An arginine on a β-strand, with a lysine two positions away, marks this site on the DUF493 domain-containing protein from Succinimonas. Nearby lie hydrophobic strand residues, a basic loop and a greasy N-terminal tail. The binder was a nanobody, and both chains are numbered sequentially. All structures and binding changes here are a model's predictions, not observations.

Target: MIAAAFGEVLNFPCSVKFRFIGENSGELHDNVRKFFTEDLRIVPAEIAPGRISKNGRYLTLNVTVEVSSEDMMNTVYREGARVPLVVHVL

Starting nanobody: QVQLQESGGGLVQAGGSLRLSCAASGSTSDILFTGWYRQAPGKEREFVAAIDDDGRIKYADSVKGRFTISRDNAKNTVYLQMNSLKPEDTAVYYCAVLVMGYDIYTYWGQGTQVTVSS

Predicted starting complex, target first:
């Protein structure tokens, strides 16, 4: 509830940065990339690591991608949180 | 751990203004974002506004243009400036933070009542 609705978008299409927070395993990056490339059929401009939790168990990935519609943005927040190892999408 | 102290609620006439504060203490550098939510009697809690640690801001459509969220990092405090208040803004307002320390947790404030009379 609290984390899934974050982001600021004015007019579509536009470049949006999403923050995927998930378990810090070797598979997190690929899981997030595949969500965009396979489910949404778009290639992100960048997937970059961000903050890491104090014990290294969690990692944020900053995904920069062109969003074509409000429906796509809502889909990222809703379905992105269900990607394996992902805990939140901001 | 993070503790939240909300303040600034009260009774105000329609068209008036209030400023809510959410002061955070403890492991505040671990906060990923702070959000304001509200719950009117008989309704589900709804999103109002949020600000993340990168400074990205989001508003619900119903408050855009009337409410402004801001942050004072020196005081570890997030504010919600509420202008042009309407009776439908009447609710208990909660702040919440998403924290990534060792694990990921959401902490909620106690809530503060905002009542807008016509």
């Amino acid at each position: 509830m609290i984390a899934a609705a974050f982001g600021e978008v004015l007019n579509f299409p536009c470049s949006v940065k999403f923050r995927f927070i998930g378990e810090n395993s070797g598979e997190l990056h690929d899981n997030v990339r595949k969500f965009f490339t396979e489910d949404l059929r778009i290639v992100p401009a960048e997937i970059a690591p961000g903050r890491i939790s104090k014990n290294g168990r969690y990692l944020t990935l900053n995904v920069t991608v062109e969003v074509s519609s409000e429906d796509m943005m809502n889909t990222v927040y809703r379905e992105g949180a269900r990607v394996p190892l992902v805990v939140h999408v901001l | 751990q993070v503790q939240l102290q909300e303040s600034g609620g009260g009774l105000v006439q329609a068209g008036g203004s209030l400023r809510l504060s959410c002061a955070a203490s403890g492991s505040t550098s671990d906060i990923l974002f702070t959000g304001w939510y509200r719950q009117a009697p008989g309704k589900e809690r709804e999103f109002v506004a949020a600000i993340d640690d990168d400074g990205r801001i989001k508003y619900a459509d119903s408050v855009k243009g009337r409410f402004t969220i801001s942050r004072d990092n020196a005081k570890n405090t997030v504010y919600l400036q509420m202008n042009s208040l309407k009776p439908e803004d009447t609710a208990v307002y909660y702040c919440a933070v998403l924290v990534m320390g060792y694990d990921i947790y959401t902490y909620w404030g106690q809530g503060t009542q905002v009542t807008v009379s016509s």

Initially, the nanobody's CDR2 aspartates faced target K17, R19 and R51, while CDR3 ran along the target's R51–Y58 stretch. Each mutant was built on the running best, which changed only when a mutant beat it.

The first mutant, K58→S, shortened a CDR2 lysine that lay against target F6. The predicted binding call was no change. Serine still reached F6, so the lysine's charge seemed dispensable.

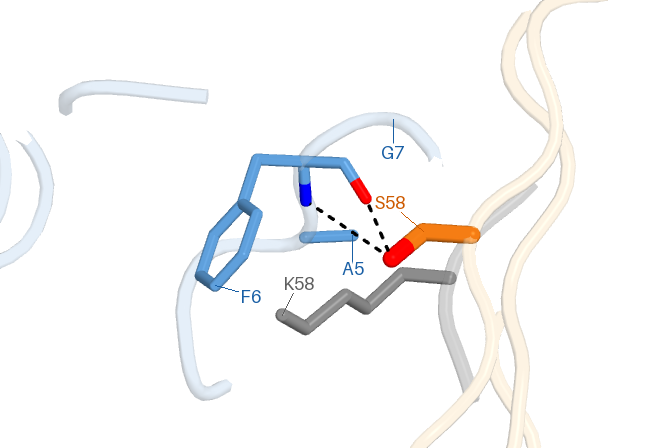
K58→S near target A5, F6 and G7, with the old side chain gray, the new one orange and target residues blue. Throughout, dashed lines are the polar contacts of just the one model drawn; the text counts only contacts that most of the models share.

L98→H replaced a CDR3 leucine resting on target H88 and L90. This variant was expected to bind more weakly than the running best. Histidine only grazed H88, the pose shifted, and binder F33 left target I2. A polar ring probably suited this hydrophobic patch poorly.

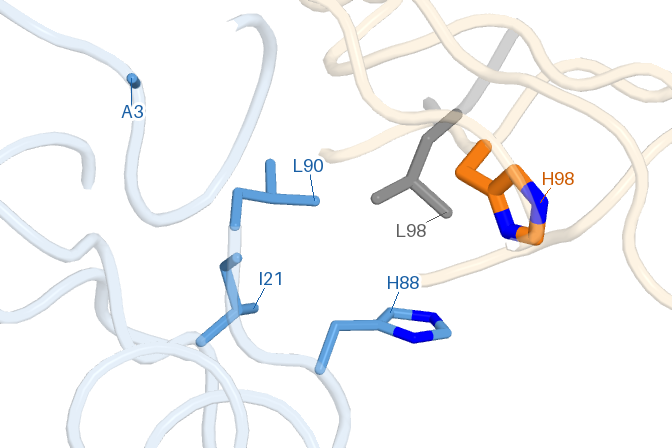
L98→H with target I21, H88 and L90.

K58→L revisited the lysine beside target F6. Modeling suggested that the binder retained its affinity. Leucine kept that contact, and binder R56 traded target R19 for a hydrogen bond to Y77, apparently an even exchange.

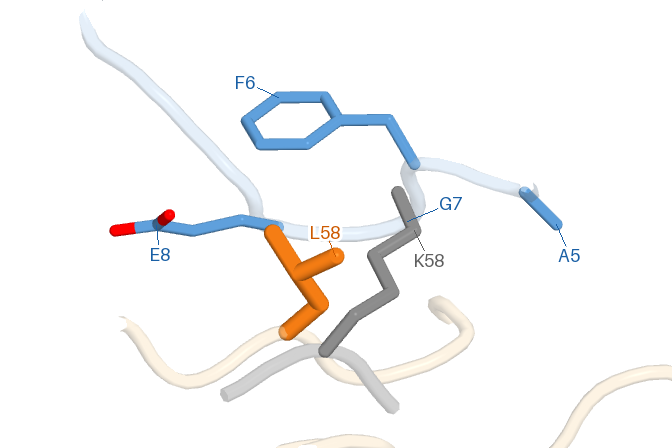
K58→L with target F6, G7 and E8.

I57→Y enlarged a CDR2 residue that merely brushed target F6 and G7. The computed call was no change. Tyrosine was just as peripheral, which likely explained it.

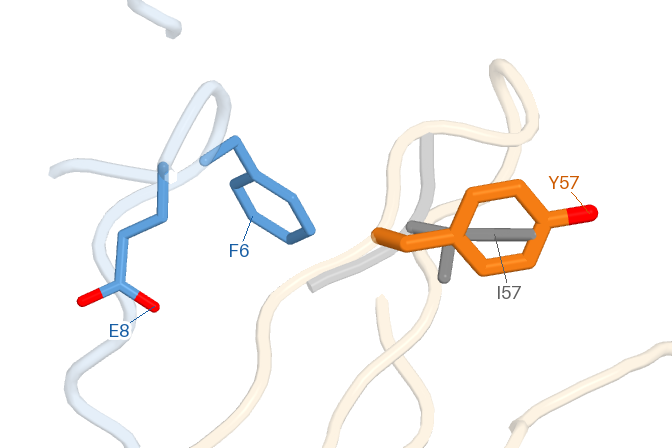
I57→Y with target F6 and E8.

A96→Y altered the base of CDR3, where alanine touched target I2. Binding was predicted to weaken. Tyrosine made no lasting target contact, perhaps because the ring could not fit where the methyl had.

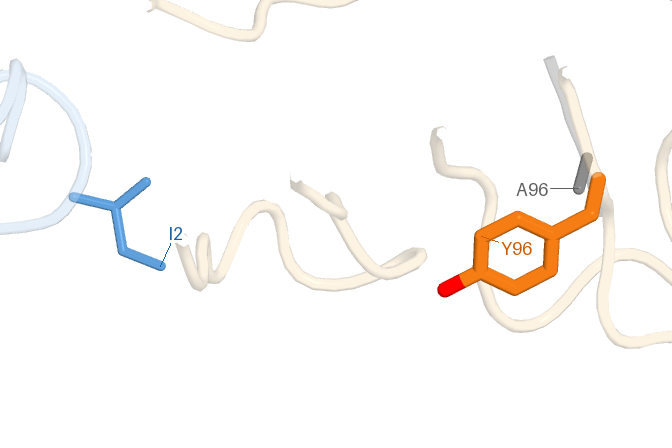
A96→Y with target I2.

L32→F + I104→T changed a CDR1 leucine against target I21 and R51 and a CDR3 isoleucine against target I21 and Y58. Modeling suggested a loss of affinity. Phenylalanine added target R19, T60 and L90, but threonine kept only Y58, and binder L98 and M100 lost some packing. Crowding or the smaller, polar threonine could have been responsible.

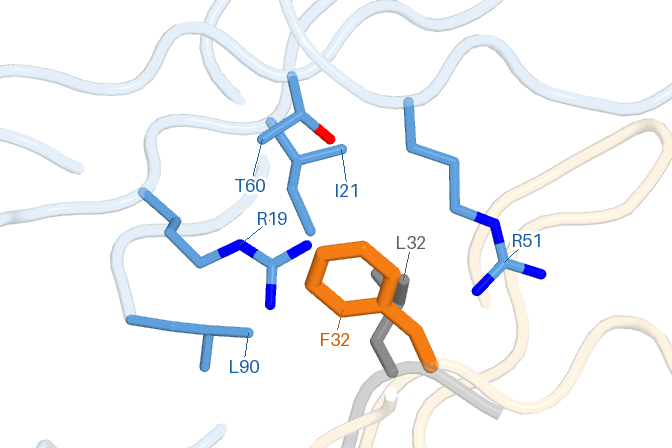
L32→F with target R19, I21, R51, T60 and L90.

I57→F tried another ring at the position skimming target F6 and G7. The predicted call was no change. Phenylalanine settled against target A4 and A5, possibly offset by binder F33 and D52 losing their hold on the tail.

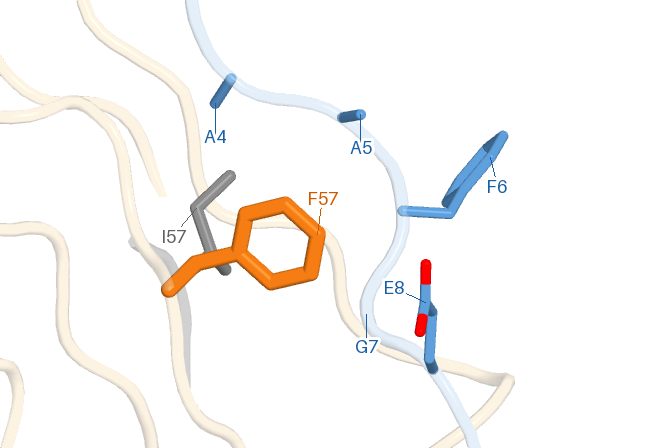
I57→F with target A4, A5 and F6.

D54→Y removed CDR2 salt bridges to target K17 and R19. Expected binding was on par with the running best. Tyrosine lay against R19 and hydrogen-bonded to target N62, which may have compensated.

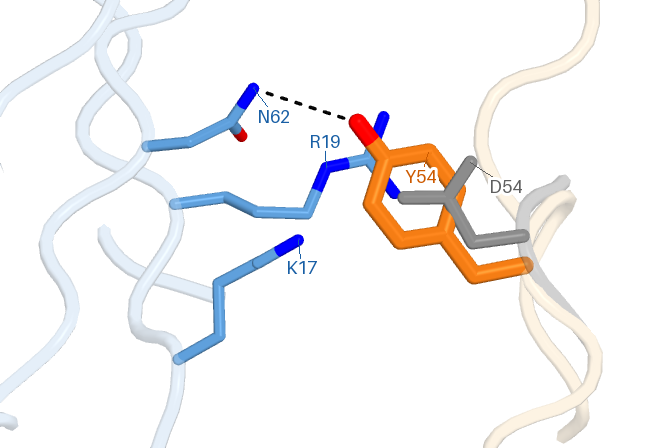
D54→Y with target K17, R19 and N62.

L32→I + M100→L changed the leucine on target I21 and R51 and a CDR3 methionine spanning target R51, I52, S53, Y58 and T60. Modeling suggested that the binder gained affinity, and this became the running best. Both new side chains touched less: I32 kept R51, and L100 kept R51 and S53. However, binder Y102 gained backbone-to-backbone hydrogen bonds with target K54 and N55, and binder D103 bonded to N55. Better seating of CDR3 may have outweighed the polar contacts CDR1 lost.

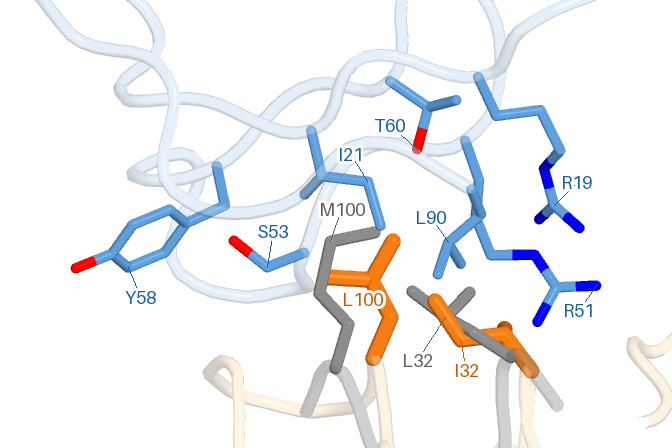
L32→I + M100→L with target I21, R51, S53, Y58 and T60.

I57→V + Y102→K altered the isoleucine at the fringe of target F6 and E8 and the tyrosine paired with target K54 and N55. The predicted call was a large loss. Valine stayed marginal, while lysine kept just one hydrogen bond, to N55. Since position 57 had been tolerant, a positive charge against a basic loop was the likelier cause.

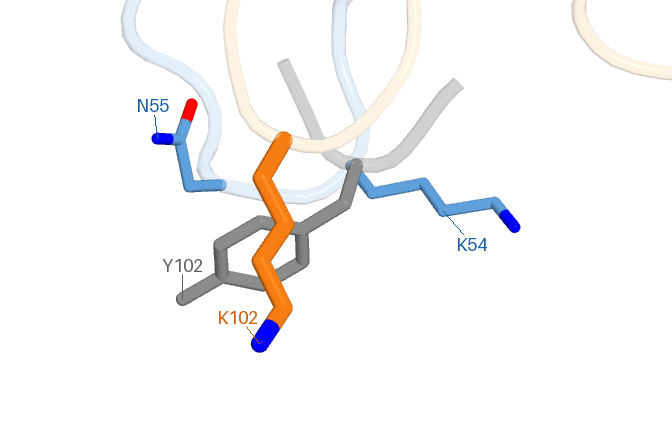
Y102→K with target K54 and N55.

D54→E + K58→F changed the aspartate bridging target K17 and R19 and the lysine originally against target F6. The variant was expected to bind more strongly and became the running best. Glutamate kept both bridges and also leaned on R19, while phenylalanine lightly touched target A4, A5 and Y77. Binder L100 gained a backbone hydrogen bond to target R51. The longer acid may have helped, but neither mutation was tested alone.

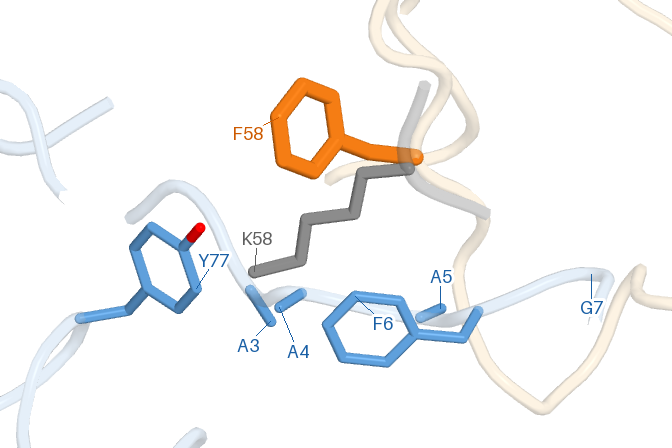
K58→F with target A4, A5, F6 and Y77.

F33→Y + E54→Q modified a CDR1 ring against target I2 and L90 and neutralized the glutamate facing target K17 and R19. Modeling suggested reduced affinity. Tyrosine lost I2, and glutamine touched R19 but formed neither salt bridge. Either could have mattered, though an uncharged residue at 54 had been tolerated earlier.

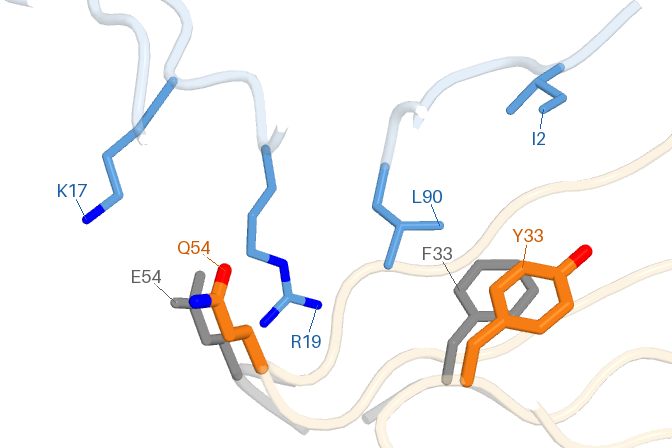
F33→Y + E54→Q with target I2, K17, R19 and L90.

D53→Q replaced another CDR2 acid salt-bridged to target R19. The computed call was a large loss. Glutamine still hydrogen-bonded to R19, suggesting that a neutral partner could not substitute for the charge here.

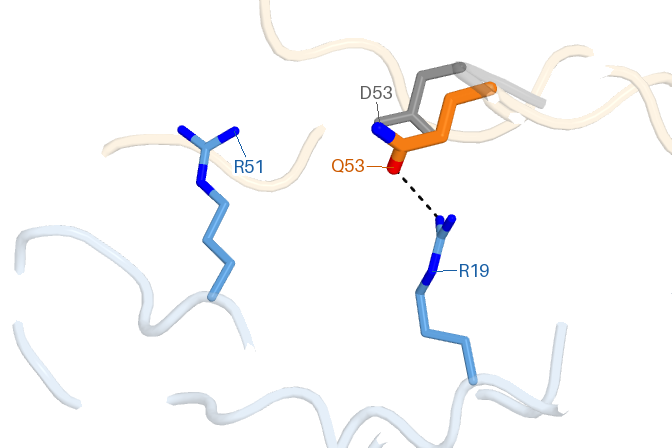
D53→Q with target R19 and R51.

I104→L reshaped a side chain then resting on target Y58 and H88. Predicted binding was stronger, making this the running best. Leucine contacted target I21 and Y58, so moving the branch outward probably improved the hydrophobic fit.

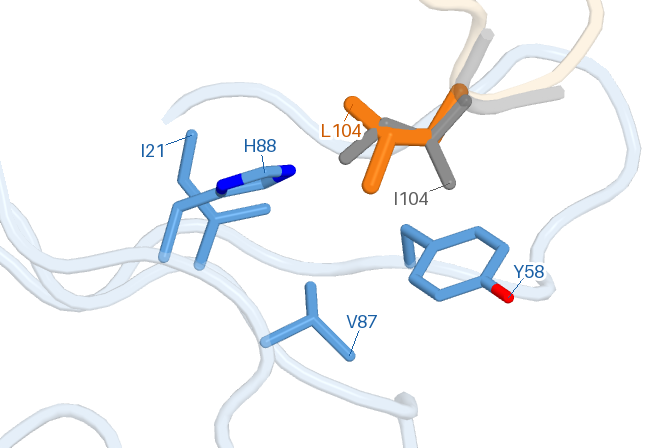
I104→L with target I21, Y58 and H88.

R56→V + Y102→W changed a CDR2 arginine, which bonded to the backbone of target K17 and L90 but sat near the like-charged R19, and the tyrosine on target K54 and N55. Modeling suggested that affinity held steady. Valine had no consistent contact, tryptophan preserved the loop pairing, and binder E54 gained a bridge to R19. Relieved repulsion may have balanced the lost bonds.

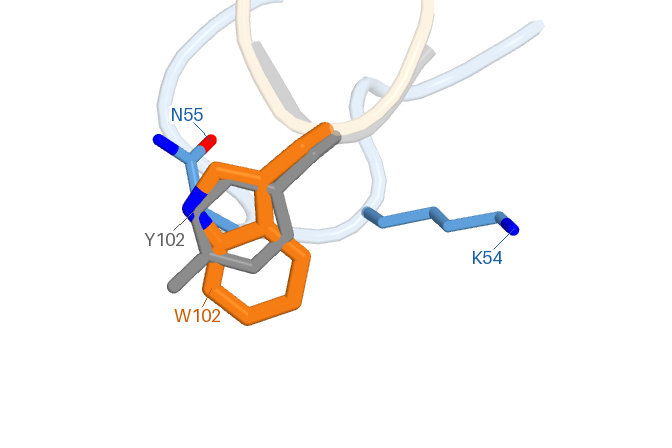
Y102→W with target K54 and N55.

L98→W + D103→E enlarged the leucine on target H88 and L90 and the aspartate engaging target N55, R57 and Y58. The predicted call was a large loss. Tryptophan held only H88, and glutamate kept R57 and Y58 but lost N55. Binder L100 and Y102 each lost a backbone hydrogen bond, so the added bulk probably unseated CDR3.

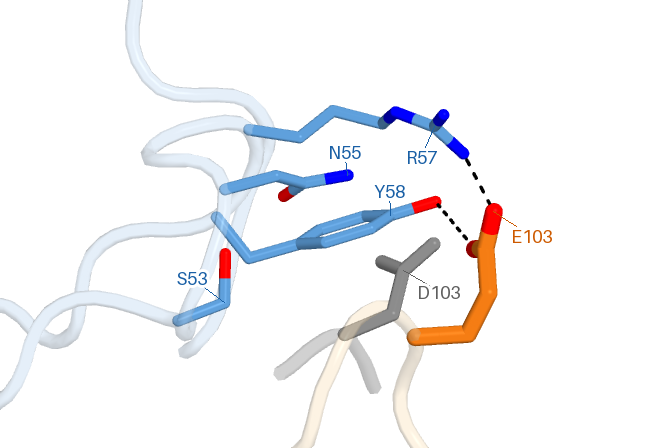
D103→E with target N55, R57 and Y58.

G101→L + Y102→F changed two CDR3 residues whose backbones paired with target K54 and, for Y102, N55. Binding was expected to be far weaker. The pairing survived and leucine added contact with K54, so the contacts did not explain the result. Glycine may have allowed a backbone shape that leucine strained, but it was not tested separately.

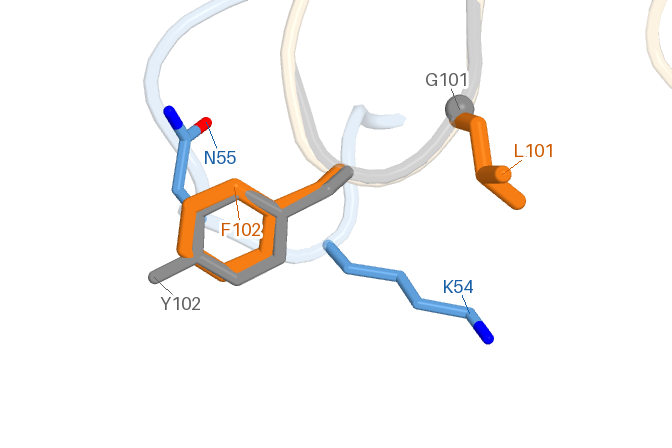
G101→L + Y102→F with target K54 and N55.

D52→T removed a CDR2 salt bridge to target R19. Modeling suggested a gain in affinity, and the mutation was kept. Threonine and binder I32 both met target L90, binder E54 gained a bridge to R19, and binder R56 left R19 for target Y77. With other acids serving R19, a small neutral residue apparently fitted better.

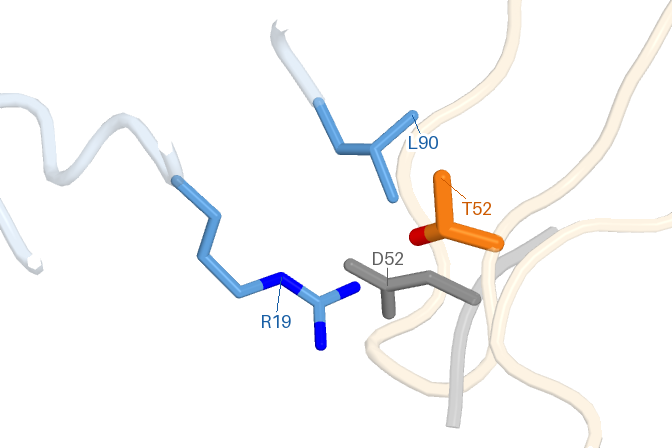
D52→T with target R19 and L90.

That mutant was the overall best, with predicted binding far stronger than the start and a confidently modelled interface. It carried L32→I + D52→T + D54→E + K58→F + M100→L + I104→L.

Final nanobody: QVQLQESGGGLVQAGGSLRLSCAASGSTSDIIFTGWYRQAPGKEREFVAAITDEGRIFYADSVKGRFTISRDNAKNTVYLQMNSLKPEDTAVYYCAVLVLGYDLYTYWGQGTQVTVSS

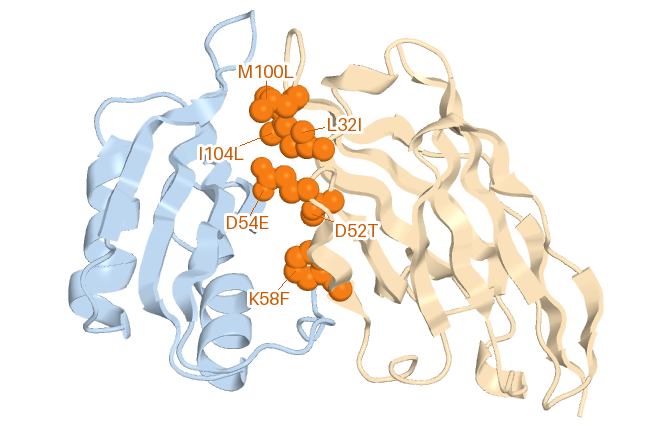
The final complex, with the target pale blue, the binder pale orange and side chains that differ from the start as orange spheres.

The predictions favored well-placed acids at target K17 and R19: aspartate at binder 53 above all, glutamate as a good option at 54, and threonine over a third acid at 52. Along the target's K54–R57 loop, they favored backbone pairing by CDR3, with glycine at binder 101, an aromatic at 102 and aspartate at 103, although those preferences came from double mutants.

Against target I21, Y58, H88 and L90, the predictions favored moderate hydrophobic side chains, notably leucines at binder 98 and 104. The best design also had binder I32 on target L90, L100 on R51, and F33 and F58 on the N-terminal tail. Binder 57 and 58 tolerated variety. The changes to avoid were neutralizing 53, putting large rings at 96 or 98, and probably adding a side chain at 101 or a positive charge at 102.